The surface this nanobody covers is mostly β-sheet, together with the loops at its edges and a little of a nearby helix. It mixes hydrophobic side chains, exposed backbone and several arginines, and it belongs to an MmcQ/YjbR family DNA-binding protein from Catellatospora.

Target sequence: MADLDEVRRIAMALPDVTEQTDSDTPAFYVGGRGFVSVSGDGARLLLHATAGRVANALAEDPGVYRELRRGETLVGIDADLAAIPSDRLADLVDHAWHLRTPNKARK

Starting nanobody: EVKLVESGGGLVQPGGSLRLSCAASGSTFRLLEAGWYRQTPGKQRDLVADISIDGNTEYGDSVKGRFTISRDNTKNTVYLQMNSLKPEDTAVYYCYGEFRAFVDYWGQGTQVTVSS

Predicted structure:
């Protein structure tokens, strides 16, 4: 069972990650670029993801994962935080980190 | 809520320079990833430059070395210095902001035209 403390632990273990706590729930940034956030009620995990990763997540469990869209544009995954298996949580956070890392990791 | 207002566009000769400004309303500007996209008719918006909340910059390949993005958090403003302008830089330039990874704001756009 995943929770906010587990998300924080996983995200903060990655290189160049900072946490913003200006709201009631955190957002995590790599090199000043946000890659993961928790919804205001603490129940949803929002992560950047490629279209292929979103499709895989929906195929795995459409009751846990949903598309996260910015208007018409698919940007990532909206997930039921408490329902994410722990090994999947780490994988999802790592993928989001790689997508948003500003330099060497992207190339 | 954040509102973005661009200024500084116009007509310029090839080889010339322009400086675009994007003023942001609201106290959350320090937490806003910000940048510039441009669009020509019939095409998608392309990244020109962006700047992270920590000041890390990224540029589109066609503008590297000619354009410089910067931010001034005391004025809630993002700047794009455009040097060595070419006709292919002609476009509508949009200011863009992203808050908490997932909330987007867009300006109305400012026209930049590079022609002799």
């Amino acid at each position: 069972m995943a929770d906010l403390d587990e998300v924080r632990r996983i995200a903060m273990a990655l290189p160049d990650v900072t946490e913003q706590t200006d709201s009631d729930t955190p957002a995590f940034y790599v090199g000043g670029r946000g890659f993961v956030s928790v919804s205001g009620d603490g129940a949803r995990l929002l992560l950047h993801a490629t279209a292929g990763r979103v499709a895989n997540a929906l195929a795995e469990d459409p009751g846990v994962y949903r598309e996260l869209r910015r208007g018409e544009t698919l940007v990532g995954i909206d997930a039921d935080l408490a329902a994410i298996p722990s090994d999947r949580l780490a994988d999802l956070v790592d993928h989001a980190w790689h997508l948003r890392t500003p330099n060497k990791a992207r190339k | 809520e954040v509102k973005l207002v661009e200024s500084g566009g116009g007509l310029v000769q090839p080889g010339g320079s322009l400086r675009l400004s994007c003023a942001a309303s609201g106290s959350t500007f320090r937490l806003l990833e910000a940048g510039w996209y441009r669009q020509t008719p019939g095409k998608q918006r392309d990244l020109v430059a962006d700047i992270s909340i920590d000041g890390n910059t990224e540029y589109g390949d066609s503008v590297k070395g000619r354009f410089t993005i910067s931010r001034d958090n005391t004025k809630n403003t993002v700047y794009l210095q455009m040097n060595s302008l070419k006709p292919e830089d002609t476009a509508v330039y949009y200011c863009y902001g992203e808050f908490r990874a997932f909330v987007d704001y867009w300006g109305q756009g400012t026209q930049v035209t590079v022609s002799s």

Every structure and binding effect described here is inferred by computation, and none has been observed in an experiment. Residues are numbered sequentially along each chain, without an antibody numbering scheme. Edits are always to the binder, and each variant is compared with the parent sequence, meaning the best design so far.

What does L32→R do in CDR1, where the leucine makes no steady contact with the target?

Prediction: The variant outperforms the starting design in silico and becomes the parent sequence. The arginine packs against target Q20 and Y29. Its long, polar-tipped side chain probably reaches a surface that leucine could not.

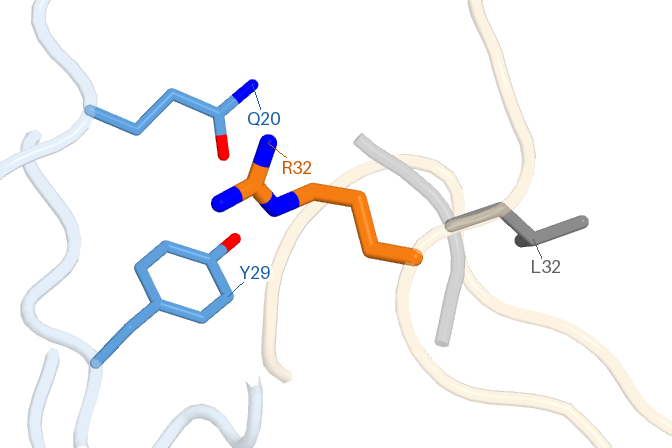
L32→R beside target Q20 and Y29, with the old side chain in gray, the new one in orange and target residues in blue. Each close-up shows one of several predicted models, with close polar atoms joined by dashes; the text counts only contacts that most of the models share.

How does F29→H/E58→L/F102→V fare? Binder F29 and E58 only graze target D22 and R33, respectively, while F102 in CDR3 nestles among target F35, V36, S37, L46, L47, H48 and L68.

Prediction: The loss is predicted to be large. Valine keeps most of those neighbours but no longer reaches L68, H29 has no steady contact, and L58 still grazes R33. An underfilled hydrophobic patch is a plausible cause, though the edits cannot be separated.

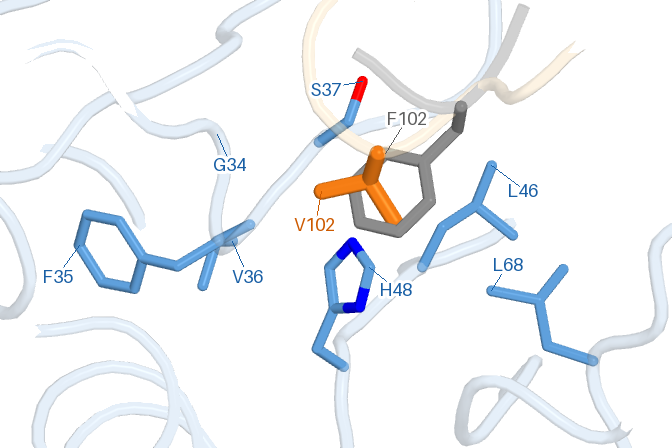
F102→V among target residues including F35, V36, L46, H48 and L68.

What about E33→D? This CDR1 glutamate forms salt bridges with target R33, R70 and R100.

Prediction: The predicted effect is negative. Aspartate still pairs with R33 and R100 but loses R70, and binder Y37 loses its hydrogen bond to R70 too. With the charge unchanged, the shorter reach is the likely problem.

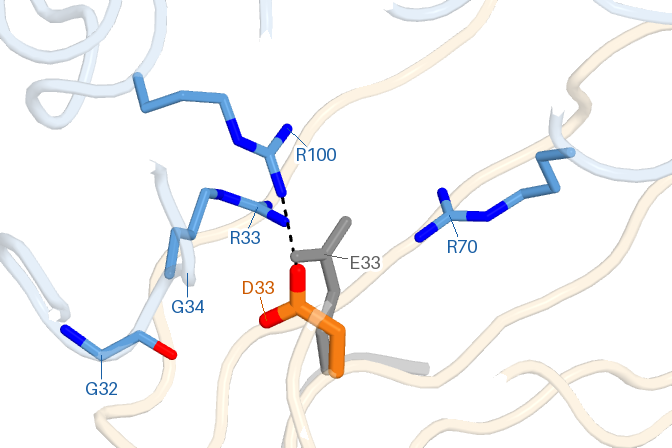
E33→D with target R33, R70 and R100.

Next, what comes of E58→D/Y96→W? Binder E58 brushes target R33, and Y96, at the base of CDR3, packs against target R70 and hydrogen-bonds to it.

Prediction: This is a predicted gain, and both edits enter the parent sequence. D58 remains marginal, while W96 packs on R70 without the hydrogen bond. Binder E33 gives up its salt bridge to R70 and gains a hydrogen bond to the backbone of target G34. Tryptophan's broad ring may be a better partner for arginine, though this pair of edits alone cannot establish that.

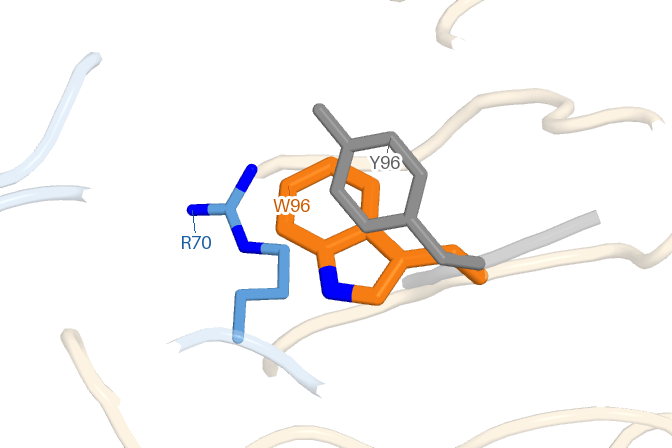
Y96→W next to target R70.

Where does F29→L/R100→G lead? Binder F29 lightly touches target D22. Binder R100, in CDR3, hydrogen-bonds to target S37 and to the backbone of T25 and V38.

Prediction: The variant underperforms in silico. L29 is as peripheral as before, but glycine has no side chain to make those bonds and merely skims target S23 and Y29. Losing the arginine's anchoring, and perhaps loosening the loop, is the likelier explanation.

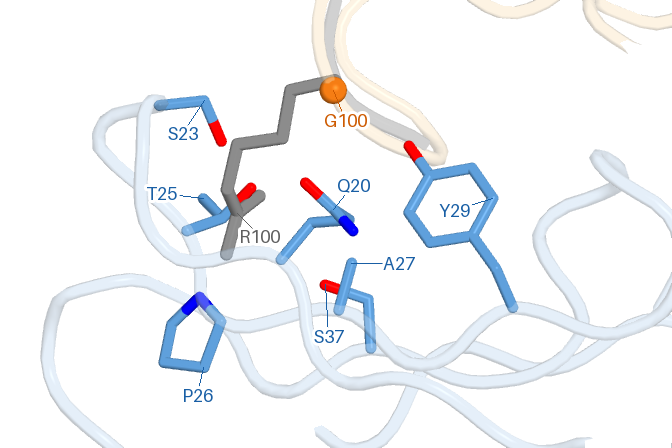
R100→G near target S23, T25, Y29 and S37.

What happens with E33→R/F102→Y? Binder E33 pairs with target R33 and R100 and bonds to the G34 backbone, while F102 occupies the hydrophobic patch.

Prediction: The pair is predicted to be very harmful. Tyrosine stays in the patch and adds hydrogen bonds to target F35 and H48. The new arginine, however, makes only glancing contact with target G32 and R33, and binder D50 loses its salt bridge to R33. A positive charge among target arginines is the natural suspect, although tyrosine's hydroxyl may carry its own cost.

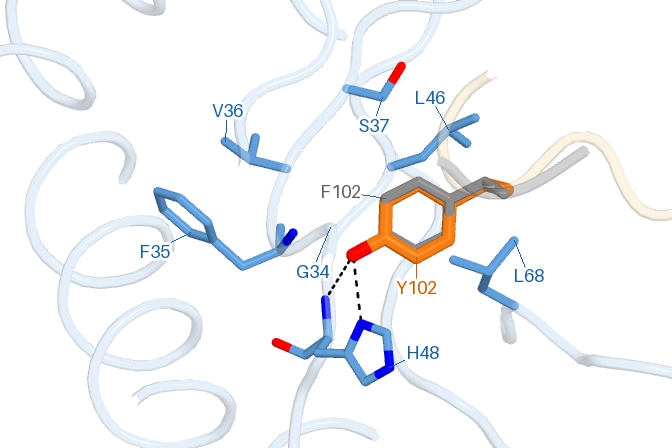
F102→Y among target residues including F35, V36, L46, H48 and L68.

What is the effect of F29→W/N56→Y? Binder F29 sits at the fringe of target D22. In CDR2, N56 hydrogen-bonds to the target G31 backbone, bonds to R33 through its own backbone and packs on P102.

Prediction: The edits are predicted to be harmless but no improvement, so the parent sequence stays. W29 packs on D22, and Y56 on target G31, P102 and K107. The added packing may offset the loss of N56's hydrogen bonds and of binder E33's salt bridge to R33.

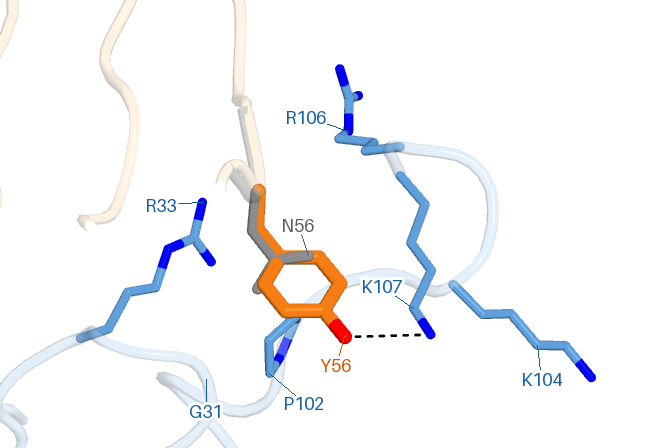
N56→Y with target G31, R33, P102 and K107.

How about D50→F/N56→E, both in CDR2? Binder D50 forms a salt bridge with target R33, and N56 bonds to target G31 and R33.

Prediction: A predicted loss. F50 packs on R33, and E56 keeps only the contact with target P102. Binder D58 picks up a salt bridge to R33, but E33 loses its own, and S52 loses its hydrogen bond to G31. The ring seems a poor trade for this polar network, though either edit could be responsible.

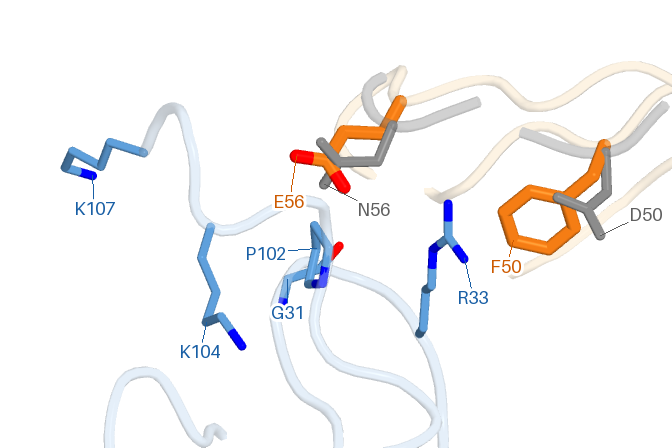
N56→E and D50→F near target G31, R33 and P102.

What does N56→Q/R100→G bring? Both old residues hydrogen-bond to target backbone, N56 at G31 and binder R100 at T25 and V38.

Prediction: The predicted effect is negative. Q56 retains only its packing on target P102, and G100 just brushes target Q20 and Y29. Both variants with this glycine fall behind, which suggests that the arginine matters, but each also carries another edit.

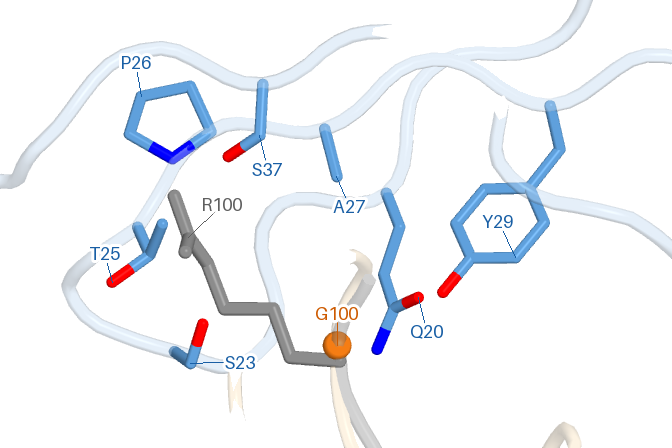
R100→G near target Q20, T25, Y29 and S37.

How does the binder respond to F29→Y/E33→L/F102→V? F29 grazes target D22, E33 pairs with target R33 and R100, and F102 sits against target V36, L46 and their neighbours.

Prediction: The variant badly underperforms in silico. The binder cannot be placed on the target with confidence, so new contacts cannot be read. Removing a charged anchor while shrinking a hydrophobic one may leave too little to hold it.

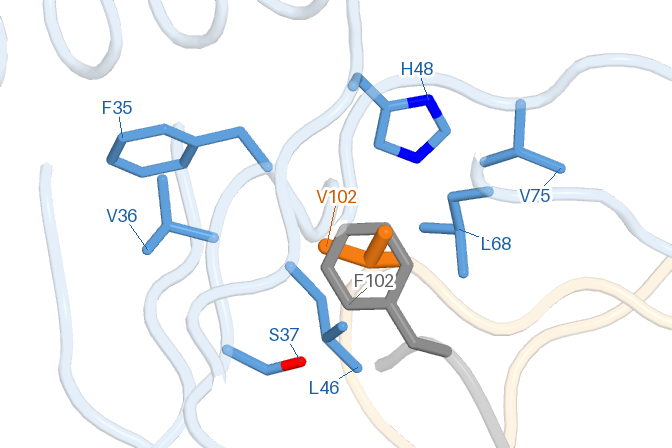
F102→V with target residues including F35, V36, L46 and L68.

What does D54→L do by itself? This CDR2 aspartate packs on target G31 and hydrogen-bonds to the backbone of G32.

Prediction: The predicted effect is neutral, and the edit is not kept. Leucine lies against both glycines, and binder S52 gains packing on target R33. Glycines leave the backbone exposed, so close packing may stand in for the hydrogen bond.

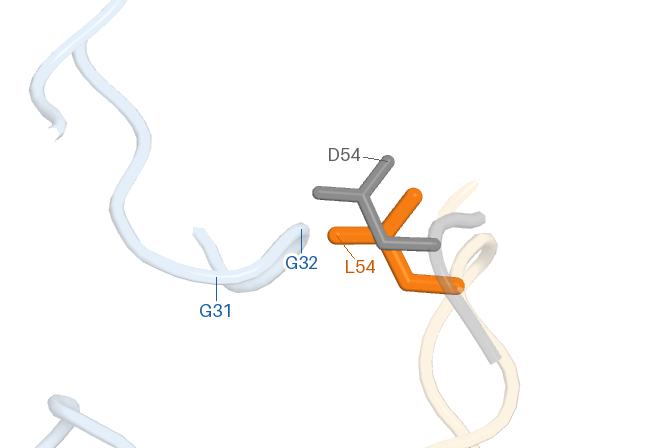
D54→L beside target G31 and G32.

And E33→W/D54→K/F102→M? These replace the binder's glutamate between target R33 and R100, its aspartate on the G31–G32 turn and its phenylalanine in the hydrophobic patch.

Prediction: A large predicted loss, with no trustworthy placement of the binder. Exchanging two acids for a bulky ring and a positive charge probably suits this arginine-rich surface poorly, and flexible methionine may not replace a flat ring. The blame cannot be divided among them.

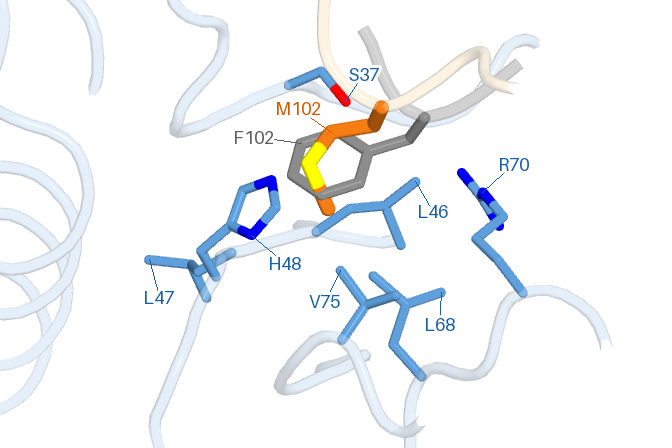
F102→M with target residues including L46, L47, H48 and L68.

What about I53→T, at a CDR2 position that only skims target G32?

Prediction: The variant is level with the parent sequence in silico and is set aside. Threonine touches G32 just as lightly, while binder S52 gains packing on target R33 and binder R100 loses its bond to target S37. With so little contact, this swap between β-branched side chains probably has little to change.

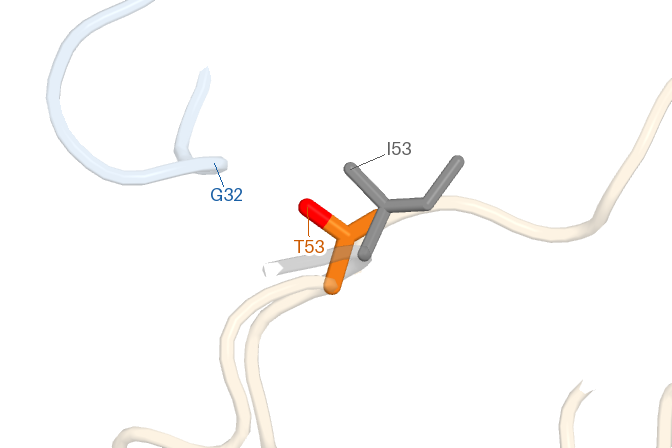
I53→T next to target G32.

What follows from D104→N? This CDR3 aspartate packs on target R70 and forms a salt bridge with it.

Prediction: The edit is predicted to be harmless, with no gain to carry forward. Asparagine keeps the packing and gives up the salt bridge. That charge pair appears dispensable, perhaps because binder E98 also lies near R70.

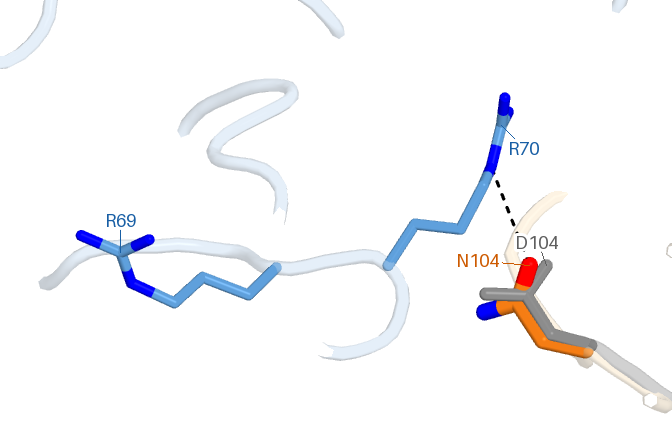
D104→N with target R69 and R70.

How does I53→T/D54→L/D58→A perform? Binder I53 skims target G32, D54 contacts the G31–G32 turn, and D58 grazes target R33.

Prediction: The combination is predicted to be helpful and becomes the parent sequence. L54 packs on both glycines and binder S52 on R33, while T53 and A58 stay marginal. Binder E33 and N56 lose their hydrogen bonds to the backbone of target G34 and G31, respectively. The first two edits were neutral separately, so the gain may come from alanine or from the three together. The contacts do not explain it.

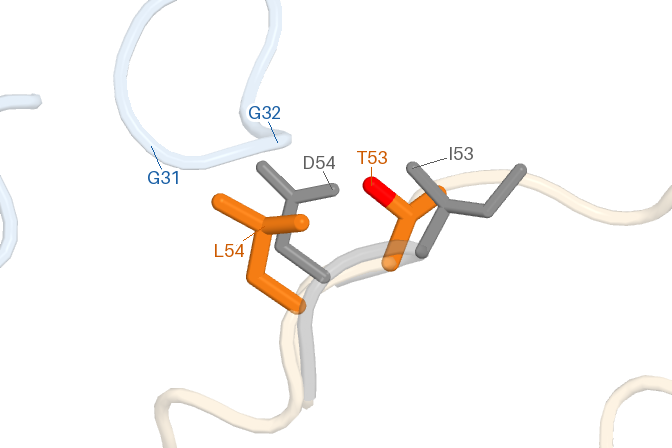
D54→L and I53→T beside target G31 and G32.

What does S52→T/T53→L change? Binder S52 hydrogen-bonds to the target G31 backbone and packs on G32 and R33, while T53 lightly touches G32.

Prediction: The variant underperforms in silico. T52 keeps the packing but loses the hydrogen bond, and L53 has no steady contact. Binder N56 regains its bond to G31 but loses the one to R33. Extra bulk may shift CDR2 against this turn, though neither edit is tested alone.

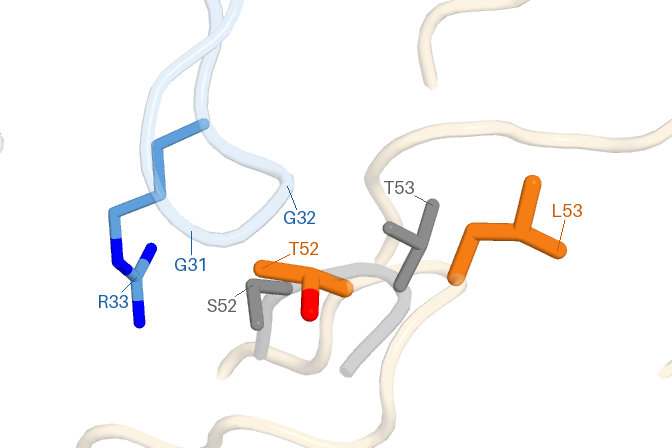
S52→T and T53→L with target G31, G32 and R33.

What is the result of F29→S, now that this CDR1 phenylalanine has no steady target contact?

Prediction: No appreciable change is predicted, and the parent sequence stands. Serine makes no steady contact either. This suggests that the earlier losses involving position 29 owe more to the accompanying edits.

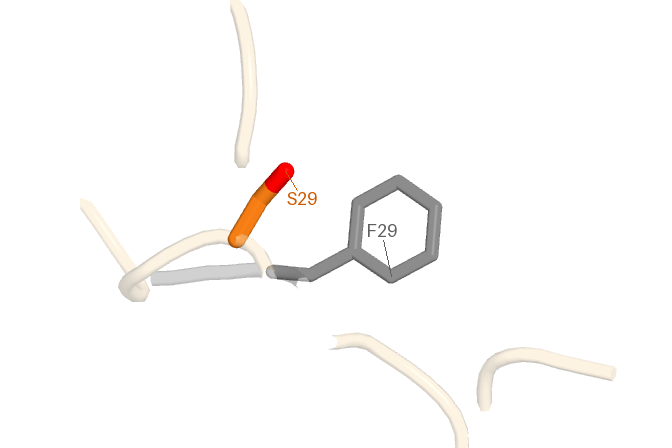
F29→S, with no target residue close enough to be drawn.

What happens on reverting with W96→Y? The tryptophan packs against target R70.

Prediction: The predicted effect is negative. Tyrosine packs on R70 and restores the hydrogen bond, yet binder R32 loses its packing on target Q20, and binder E33 its packing on target R33. This single edit supports tryptophan as a contributor to the earlier gain. Its larger face seems to be worth more than a hydrogen bond.

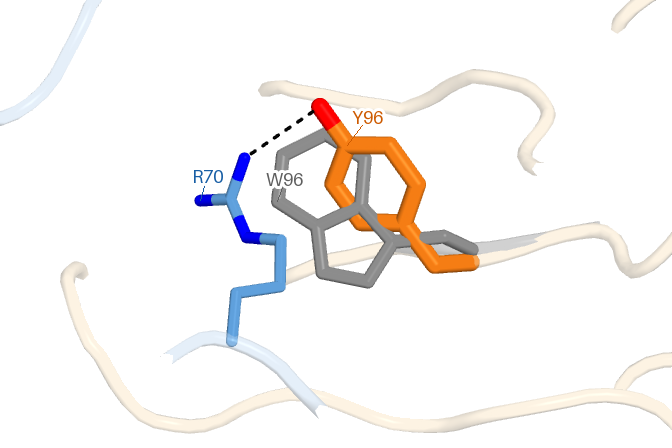
W96→Y next to target R70.

How does F99→Y/D104→K fare in CDR3? The backbone of binder F99 hydrogen-bonds to target Q20, and D104 pairs with target R70.

Prediction: The predicted loss is large. Neither new residue holds a steady contact, and the binder's framework residues Y37 and Q44 let go of target R70 and E72, despite new polar contacts from CDR1 and CDR2. Since neutral asparagine was tolerated at 104, repulsion between lysine and R70 is a reasonable inference, but the tyrosine may contribute.

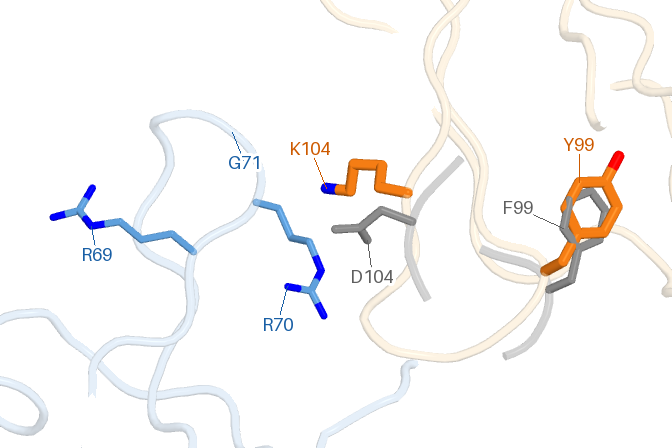
D104→K and F99→Y with target R69, R70 and G71.

The best design overall is the parent sequence produced by I53→T/D54→L/D58→A. Relative to the start it carries L32→R/I53→T/D54→L/E58→A/Y96→W. It far outperforms the starting nanobody in silico, and its interface is predicted with confidence.

Final sequence: EVKLVESGGGLVQPGGSLRLSCAASGSTFRLREAGWYRQTPGKQRDLVADISTLGNTAYGDSVKGRFTISRDNTKNTVYLQMNSLKPEDTAVYYCWGEFRAFVDYWGQGTQVTVSS

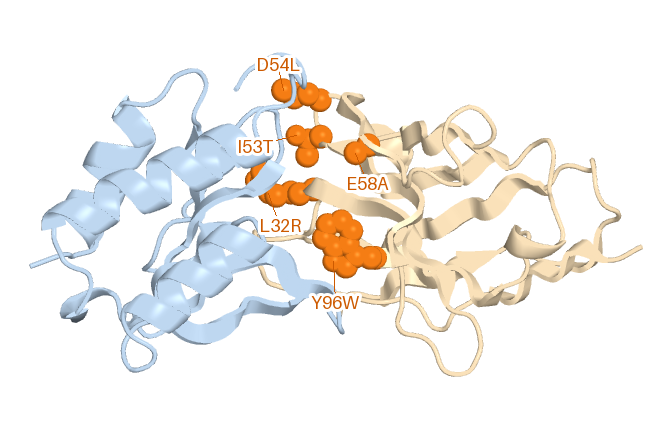
The whole final complex, with the target in pale blue, the binder in pale orange and side chains that differ from the start as orange spheres.

For this target, the predictions favor a binder that accommodates its arginines. Binder E33 pairs with target R33 and R100, preferably with glutamate's full length, and D50 also pairs with R33. Target R70 favors tryptophan at binder position 96, supported by Y37, E98, D104 and W106, although neutral asparagine also serves at 104.

Elsewhere, the predictions favor phenylalanine at binder 102 for the patch around target V36, L46 and L68, and arginine at binder 100 to hydrogen-bond to the target backbone. Both preferences rest on variants with several edits. Arginine at binder 32 reaches target Q20 and Y29, and a small serine at 52 fits the G31–G32 turn. Binder positions 29, 53 and 54 have more latitude, and 58 needs no acid.

The changes to avoid are those that accompany predicted losses: positive charge at binder 33 or 104, removal of the acid at 33 or 50, glycine at 100 and replacement of the phenylalanine at 102. An extra hydrogen bond is no guarantee of a predicted gain on this surface, where reach, packing and compatible charge appear to count for more.